A binder for HypA, a bacterial hydrogenase maturation factor, has to solve a problem of mixed chemistry. The site presents a strand edge with backbone groups available for hydrogen bonding, a neighboring helix, and nonpolar side chains interspersed with charged ones. Covering it displaces water, and polar groups that lose water need new partners.

The target sequence is: MHELSVTENILQITLKHAQQAGAKSVTDVHLVIGELSSIIDDSVQFYWDMITENTICQSAQLHFTRIPAKMLCQNCKQEFTIEHGPIPCPSCGSVNLRVIQGEEFWVDSIEIQKEE

The starting minibinder, of 94 residues, is: GRARVPIPEEERKAALSDPLLDVHIGVVPRDGGAEVYVYAIRRRGRRTSQRWARLRARSRELAERVQRVAREAEALPAADDLDALIARLREAAQ

A model of the two together, with the target as the first chain:
């Protein structure tokens, strides 16, 4: 359900900027997604294929760039990456942690074919 | 002609305008059960709130129950607050 809503927002952003740039069609959409986001690439792709039918985006290829999750230990000030889920600070064992990277989700850029 | 059009920073995050609840579960096995680490993030527009928790599940089955409750919570992201969510997960670990 969230992926449909998110995918609709991606399409709105893409259409707005494609129109402003004089696009005949959109060929590529570049997305950035943090590893801590529950957004699933395949779900976004599934909805994208559905909602772009008969739009200038219908043949656009989606590109997903994942951003590693980083935590800051507020006890010992060490930064560390995580791969599969939260863990206590590997240096001092503290659970006083803060996410400093990995919650991203945005449309970074699009590629278009202009009318000429 | 082909062109690349960057999206302005202020418009990039509009893709997450709906409420979003993400619950990340880390399970570290221990004798007879697991330590369960929870990181929960709730995003509503530009606002983000987060909670970190450590739970003790006395059995593998209870650790799995924590994960099921977390998945159910993500399906209904209008939950009251993250403290209530953590309390539900802690109860599930019992």
């Amino acid at each position: 359900m969230h992926e449909l809503s998110v995918t609709e927002n991606i399409l709105q952003i893409t259409l707005k900027h494609a129109q402003q740039a004089g696009a005949k069609s959109v060929t590529d959409v570049h997305l950035v997604i943090g590893e801590l986001s529950s957004i699933i690439d395949d779900s976004v792709q599934f909805y994208w294929d559905m909602i772009t039918e008969n739009t200038i985006c219908q043949s656009a290829q989606l590109h997903f760039t994942r951003i590693p999750a980083k935590m800051l230990c507020q006890n010992c000030k060490q930064e560390f990456t995580i791969e599969h889920g939260p863990i206590p600070c590997p240096s001092c064992g503290s659970v006083n942690l803060r996410v400093i990277q990995g919650e991203e989700f945005w449309v970074d850029s699009i590629e278009i074919q202009k009318e000429e | 002609g082909r062109a690349r059009v960057p999206i302005p920073e202020e418009e990039r995050k509009a893709a997450l305008s709906d409420p979003l609840l993400d619950v990340h579960i880390g399970v570290v096995p221990r004798d007879g059960g697991a330590e369960v680490y929870v990181y929960a993030i709730r995003r509503r527009g530009r606002r983000t709130s987060q909670r970190w928790a450590r739970l003790r599940a006395r059995s593998r089955e209870l650790a799995e129950r924590v994960q099921r409750v977390a998945r159910e919570a993500e399906a209904l992201p209008a939950a009251d607050d993250l403290d209530a969510l953590i309390a539900r997960l802690r109860e599930a670990a019992q």

All structures and binding outcomes here come from computation, not experiment. Each mutant is made from the parent sequence, the best design so far, and succeeds it only if predicted to bind better.

For binding to the target, changing binder glutamate 11 to glutamine is predicted to be inconsequential. This first-helix residue loses a salt bridge to target Lys16 and a hydrogen bond to His17, which suggests that these bonds contribute little overall.

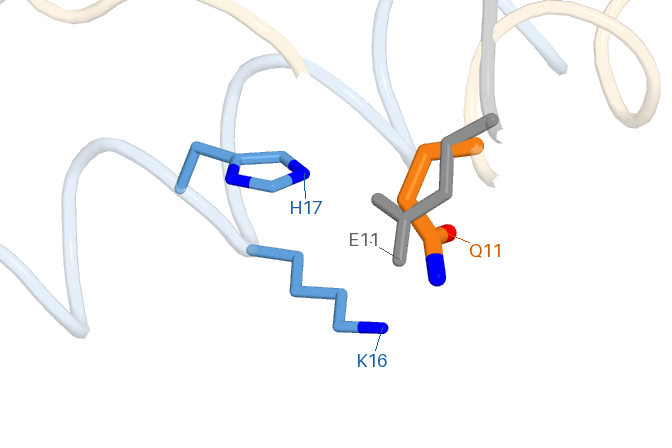
Glutamate 11 to glutamine is shown with the old side chain gray, the new orange, and target Lys16 and His17 blue. The close-ups each come from a single predicted structure, whose polar contacts are dashed; the text follows the consensus of the predictions, so the two can differ.

In the modelled complex, arginine 4 to tyrosine with isoleucine 7 to tyrosine is a strongly affinity-reducing change. In the parent sequence, Arg4 pairs with target Glu111, while Ile7, in a loop, nestles against target Ile13, His17 and Val107. The mutant cannot be placed reliably, so its contacts offer no explanation.

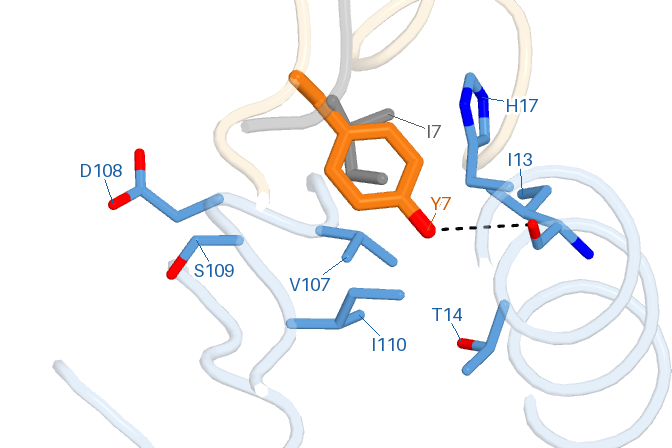
Isoleucine 7 to tyrosine is shown near target Ile13, His17 and Val107.

Changing glycine 1 to threonine and leucine 16 to isoleucine leaves predicted affinity about the same. Thr1 keeps the backbone hydrogen bond to target Lys114, though not that to Gln113, and Ile16 covers target Phe105 as leucine does.

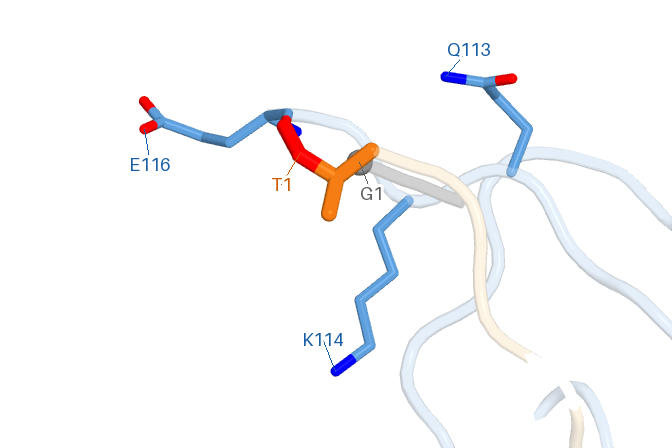
Glycine 1 to threonine appears beside target Gln113 and Lys114.

The mutant with lysine 13 to aspartate and tryptophan 52 to phenylalanine is expected to bind more strongly than the parent sequence. On the fourth strand, the smaller ring retains target Met71, Pro86 and Leu97 and adds Val95, perhaps fitting this nonpolar patch better. Binder position 13 only grazes the target either way, though its neighbors gain backbone hydrogen bonds. Neither replacement is isolated, and both are carried forward.

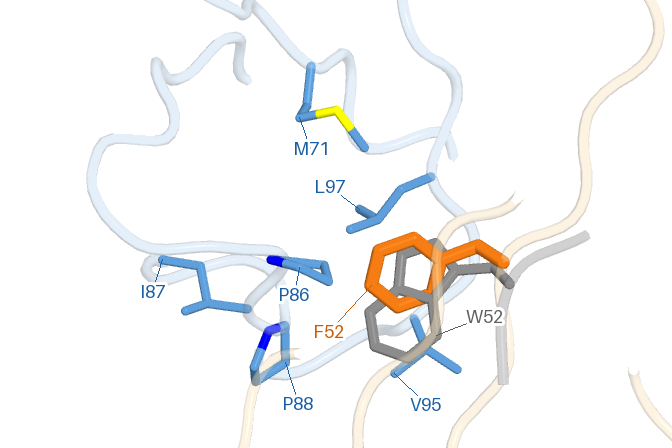
Tryptophan 52 to phenylalanine is drawn with target Met71, Pro86, Val95 and Leu97.

With alanine 3 to tyrosine and isoleucine 7 to asparagine, the mutant is predicted to bind less avidly. Tyr3 preserves strand pairing with target Ile112. Asn7 hydrogen-bonds to target His17 and Val107 but stops packing against Asp108 and Ser109; the new bonds may not repay the cost of desolvating an amide.

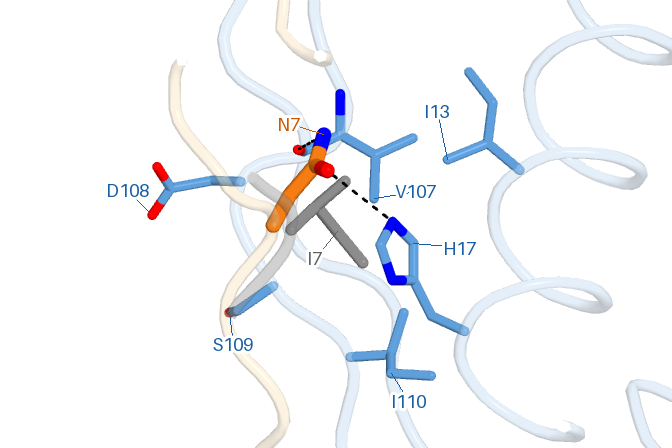
Isoleucine 7 to asparagine appears with target His17, Val107 and Asp108.

With arginine 12 to tryptophan and phenylalanine 52 to asparagine, modelled binding is about as strong as in the parent sequence. Trp12 still lies against target Trp106. Asn52 exchanges nonpolar packing for hydrogen bonds to the backbone of target Val95 and Leu97, possibly an even trade.

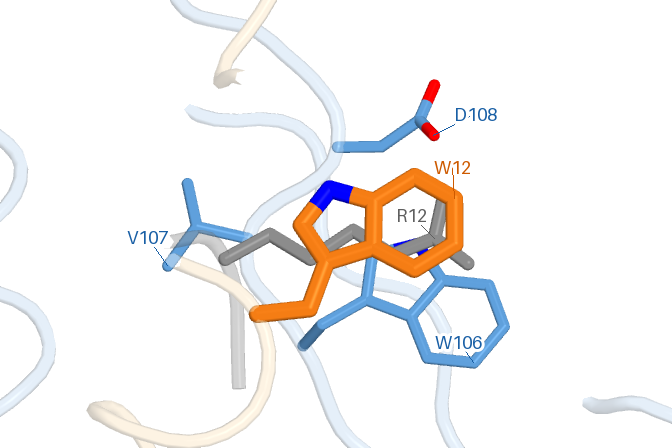
Arginine 12 to tryptophan is shown beside target Trp106.

Shortening glutamate 11 to aspartate is computed to be inconsequential for binding. The shorter acid still reaches target Lys16 and His17.

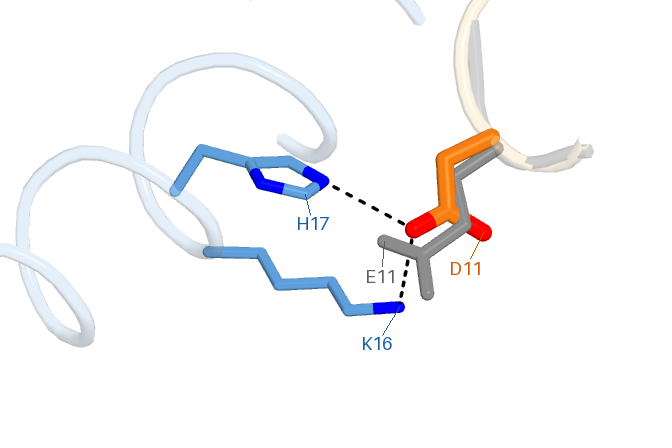
Glutamate 11 to aspartate is drawn with target Lys16 and His17.

In the modelled complex, arginine 2 to valine is an affinity-neutral change. The first strand gives up salt bridges to target Asp28 and Glu111, charges that water may satisfy equally well.

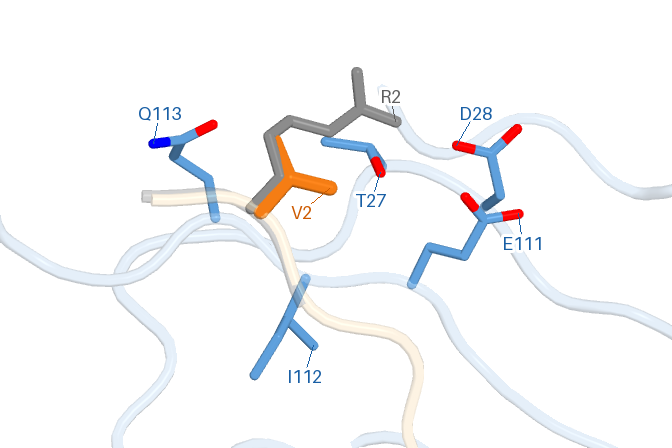
Arginine 2 to valine appears near target Asp28 and Glu111.

Introducing glycine 1 to threonine alone leaves predicted affinity essentially unchanged. The hydrogen bond to target Lys114 persists, as it needs only backbone atoms.

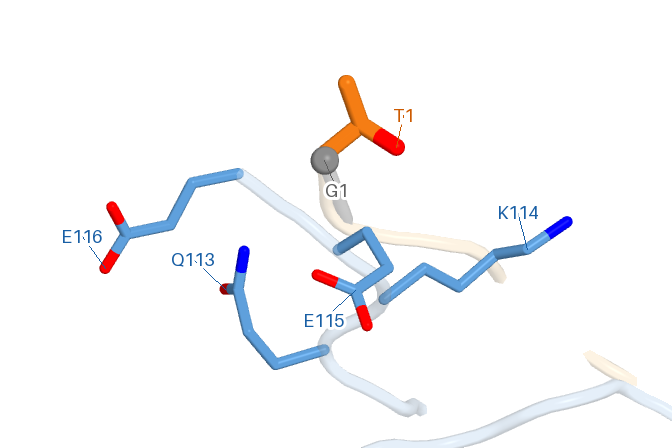
Glycine 1 to threonine is shown with target Gln113 through Glu116.

The mutant with alanine 14 to tyrosine and glutamine 50 to tyrosine is expected to bind on par with the parent sequence. Tyr14 loses alanine's hold on target Asn9 and Phe105. Tyr50 trades a hydrogen bond to the backbone of target Val99 for packing there and a bond to Glu103, so gains may offset losses.

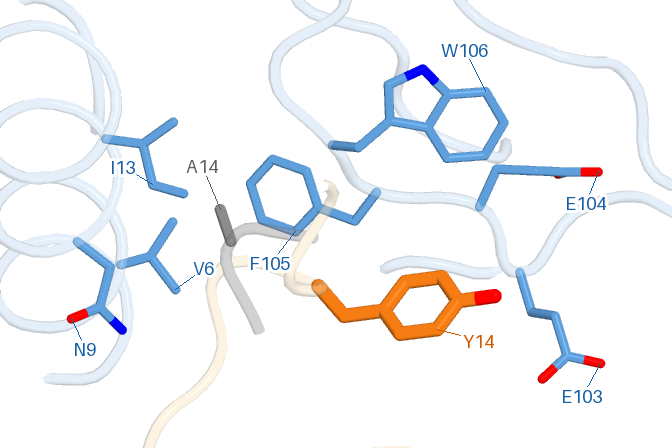
Alanine 14 to tyrosine is drawn near target Asn9 and Phe105.

With isoleucine 7 to arginine and alanine 14 to glutamate, the mutant is predicted to bind far less avidly. No dependable arrangement of the complex emerges. The original side chains touch target Val107 and Phe105, respectively, where charge could be costly, but either replacement might be responsible.

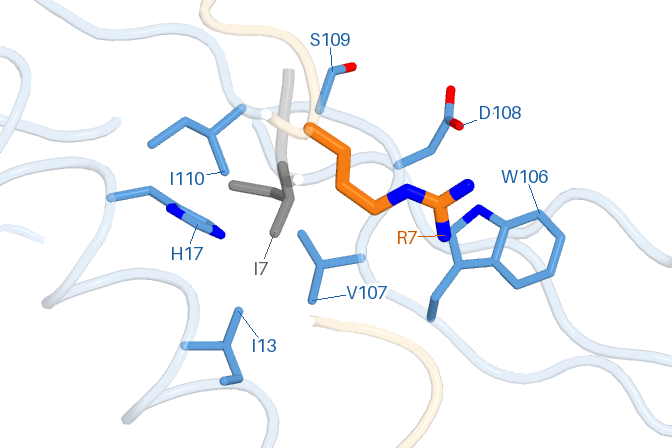
Isoleucine 7 to arginine appears with target His17, Val107 and Asp108.

With isoleucine 7 to alanine and glycine 26 to asparagine, the computed association is about as strong as before. Ala7 sheds its side-chain packing but keeps the backbone bond to target Asp108. On the second strand, Asn26 adds packing and a hydrogen bond at target Pro86, which may compensate.

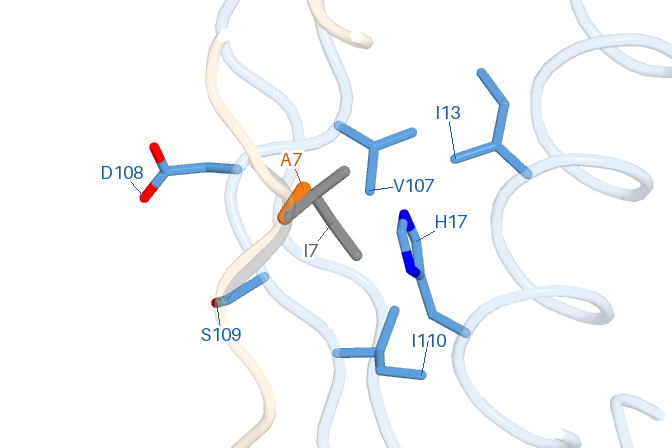
Isoleucine 7 to alanine is shown beside target His17 and Asp108.

For binding to the target, tyrosine 39 to leucine is predicted to be beneficial. From the third strand, tyrosine touches target Pro86 and Val99, whereas leucine also reaches Leu36 and Met71. A compact, branched hydrocarbon seems to suit this nonpolar cluster better than a long ring with a polar tip. Leu39 enters the parent sequence.

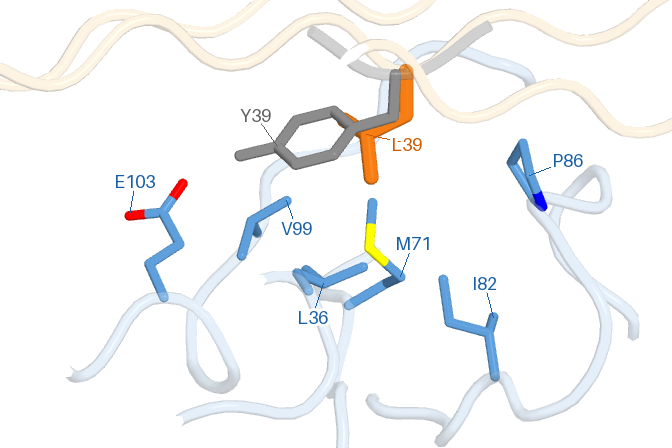
Tyrosine 39 to leucine is drawn among target Leu36, Met71, Pro86 and Val99.

Valine 5 to tyrosine with arginine 12 to phenylalanine is an affinity-neutral change in the modelled complex. Tyr5 stays paired with target Ile110, and Phe12 extends beyond target Trp106 to Ile10, Ile13 and Phe105. Binder Ala3, Arg4 and Pro8 lose contacts, however, perhaps cancelling the gain.

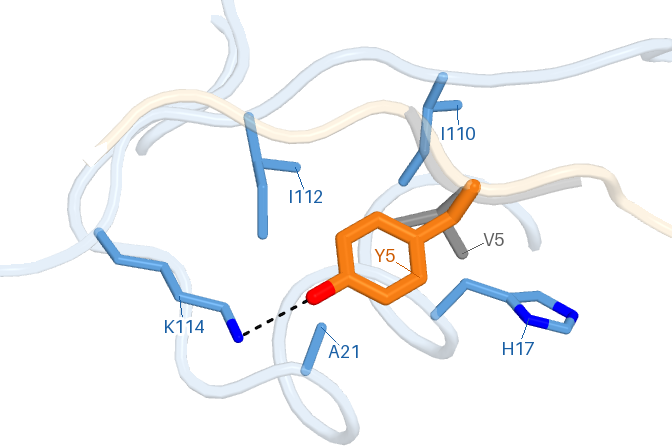
Valine 5 to tyrosine appears with target Ala21, Ile110, Ile112 and Lys114.

Changing alanine 3 to asparagine and leucine 39 to tyrosine decreases predicted affinity. Asn3 retains target Ile112, while Tyr39 keeps leucine's partners and adds a hydrogen bond to target Glu103. These contacts do not explain the decline, although it agrees with the earlier preference for leucine.

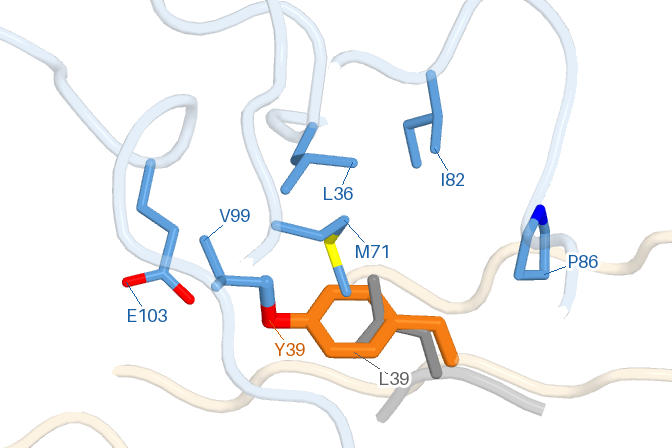
Leucine 39 to tyrosine is shown with target Leu36, Met71 and Glu103.

The mutant with alanine 15 to leucine and threonine 48 to serine is expected to bind more strongly than the parent sequence. At the end of the first helix, alanine's methyl group meets only target Phe105, whereas leucine also covers Ile10 and Trp106. Ser48 hydrogen-bonds to target Glu103, which threonine scarcely contacts. Nonpolar burial and the new bond may each help, and both replacements are kept.

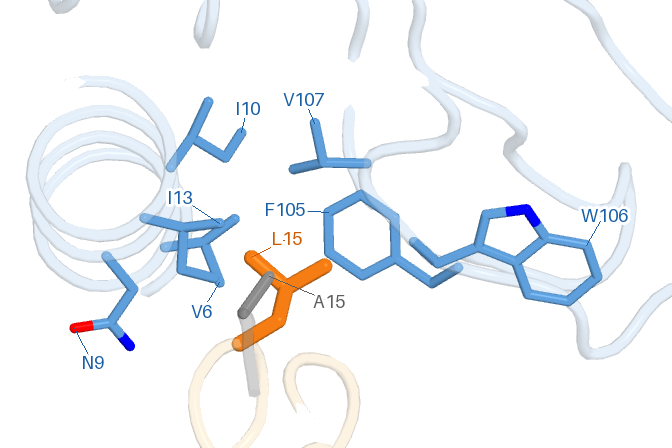
Alanine 15 to leucine is drawn near target Ile10, Phe105 and Trp106.

With aspartate 22 to serine and glutamine 50 to asparagine, the mutant is predicted to bind less avidly. Ser22 loses the hydrogen bonds to target Ser38, and Asn50 those to target Val99 and Glu103. Both remain polar but are apparently too short to reach.

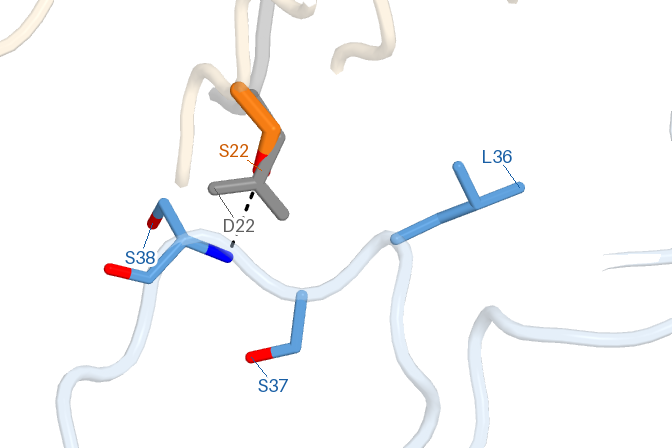
Aspartate 22 to serine appears beside target Ser37 and Ser38.

With glycine 1 to glutamine and isoleucine 41 to arginine, modelled binding is far weaker. Gln1 preserves the backbone bond to target Lys114. Arg41, like isoleucine, touches target Leu36 and Glu103, and even adds a salt bridge to the latter. Burying charge beside leucine may cost more than the bridge returns, although the contacts alone do not show this.

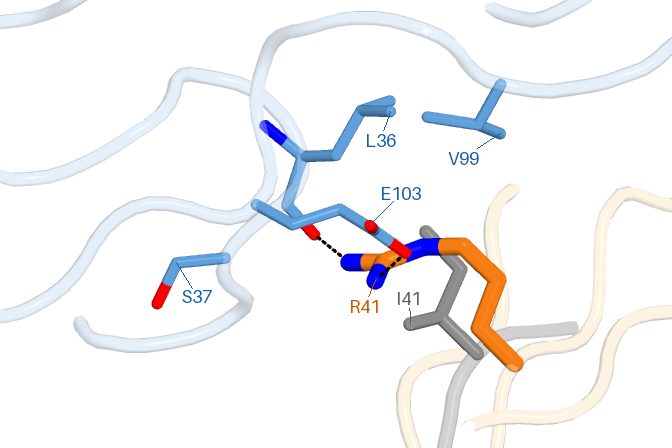
Isoleucine 41 to arginine is shown near target Leu36 and Glu103.

For binding to the target, alanine 3 to glutamate with leucine 39 to tyrosine is predicted to be very harmful. Glu3 gains a salt bridge to target Lys114, but Tyr39 loses target Leu36 and Met71. Poorer nonpolar fit plausibly contributes, though the share of each replacement is unknown.

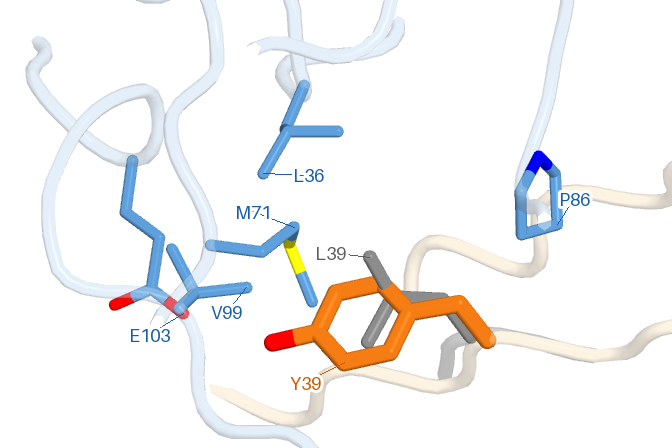
Leucine 39 to tyrosine is drawn with target Leu36, Met71, Pro86 and Val99.

The best design therefore carries Asp13, Leu15, Leu39, Ser48 and Phe52, and is predicted to bind far better than the start. Its sequence is: GRARVPIPEEERDALLSDPLLDVHIGVVPRDGGAEVYVLAIRRRGRRSSQRFARLRARSRELAERVQRVAREAEALPAADDLDALIARLREAAQ

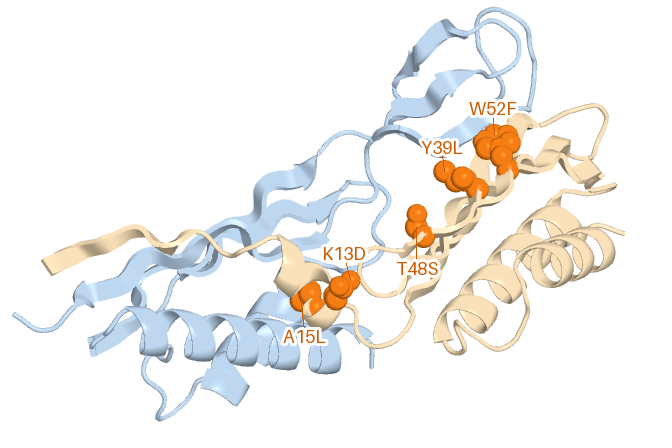
The final complex shows the target in pale blue and the binder in pale orange, with side chains that differ from the start as orange spheres.

The predictions favor a binder whose positions 1, 3, 5 and 7 pair, backbone to backbone, with the target strand from Lys114 to Asp108. Beyond that edge, they favor moderately sized nonpolar side chains. The clearest case is binder Leu39, against target Leu36, Met71, Pro86 and Val99. Binder Leu15, against target Phe105 and Trp106, and binder Phe52, against target Val95 and Leu97, are supported only by paired replacements, and position 52 also tolerates asparagine in one pairing. Polar side chains appear to need sufficient reach, as binder Asp22 has toward target Ser38 and binder Gln50 toward target Val99 and Glu103.

The same predictions discourage tyrosine at binder position 39 and, less certainly because the mutants are double, arginine at 41 and bulky or polar substitutes for Ile7. Salt bridges are a poor guide here: those from binder positions 2 and 11 are each dispensable, and new ones at 3 and 41 accompany much weaker predicted binding.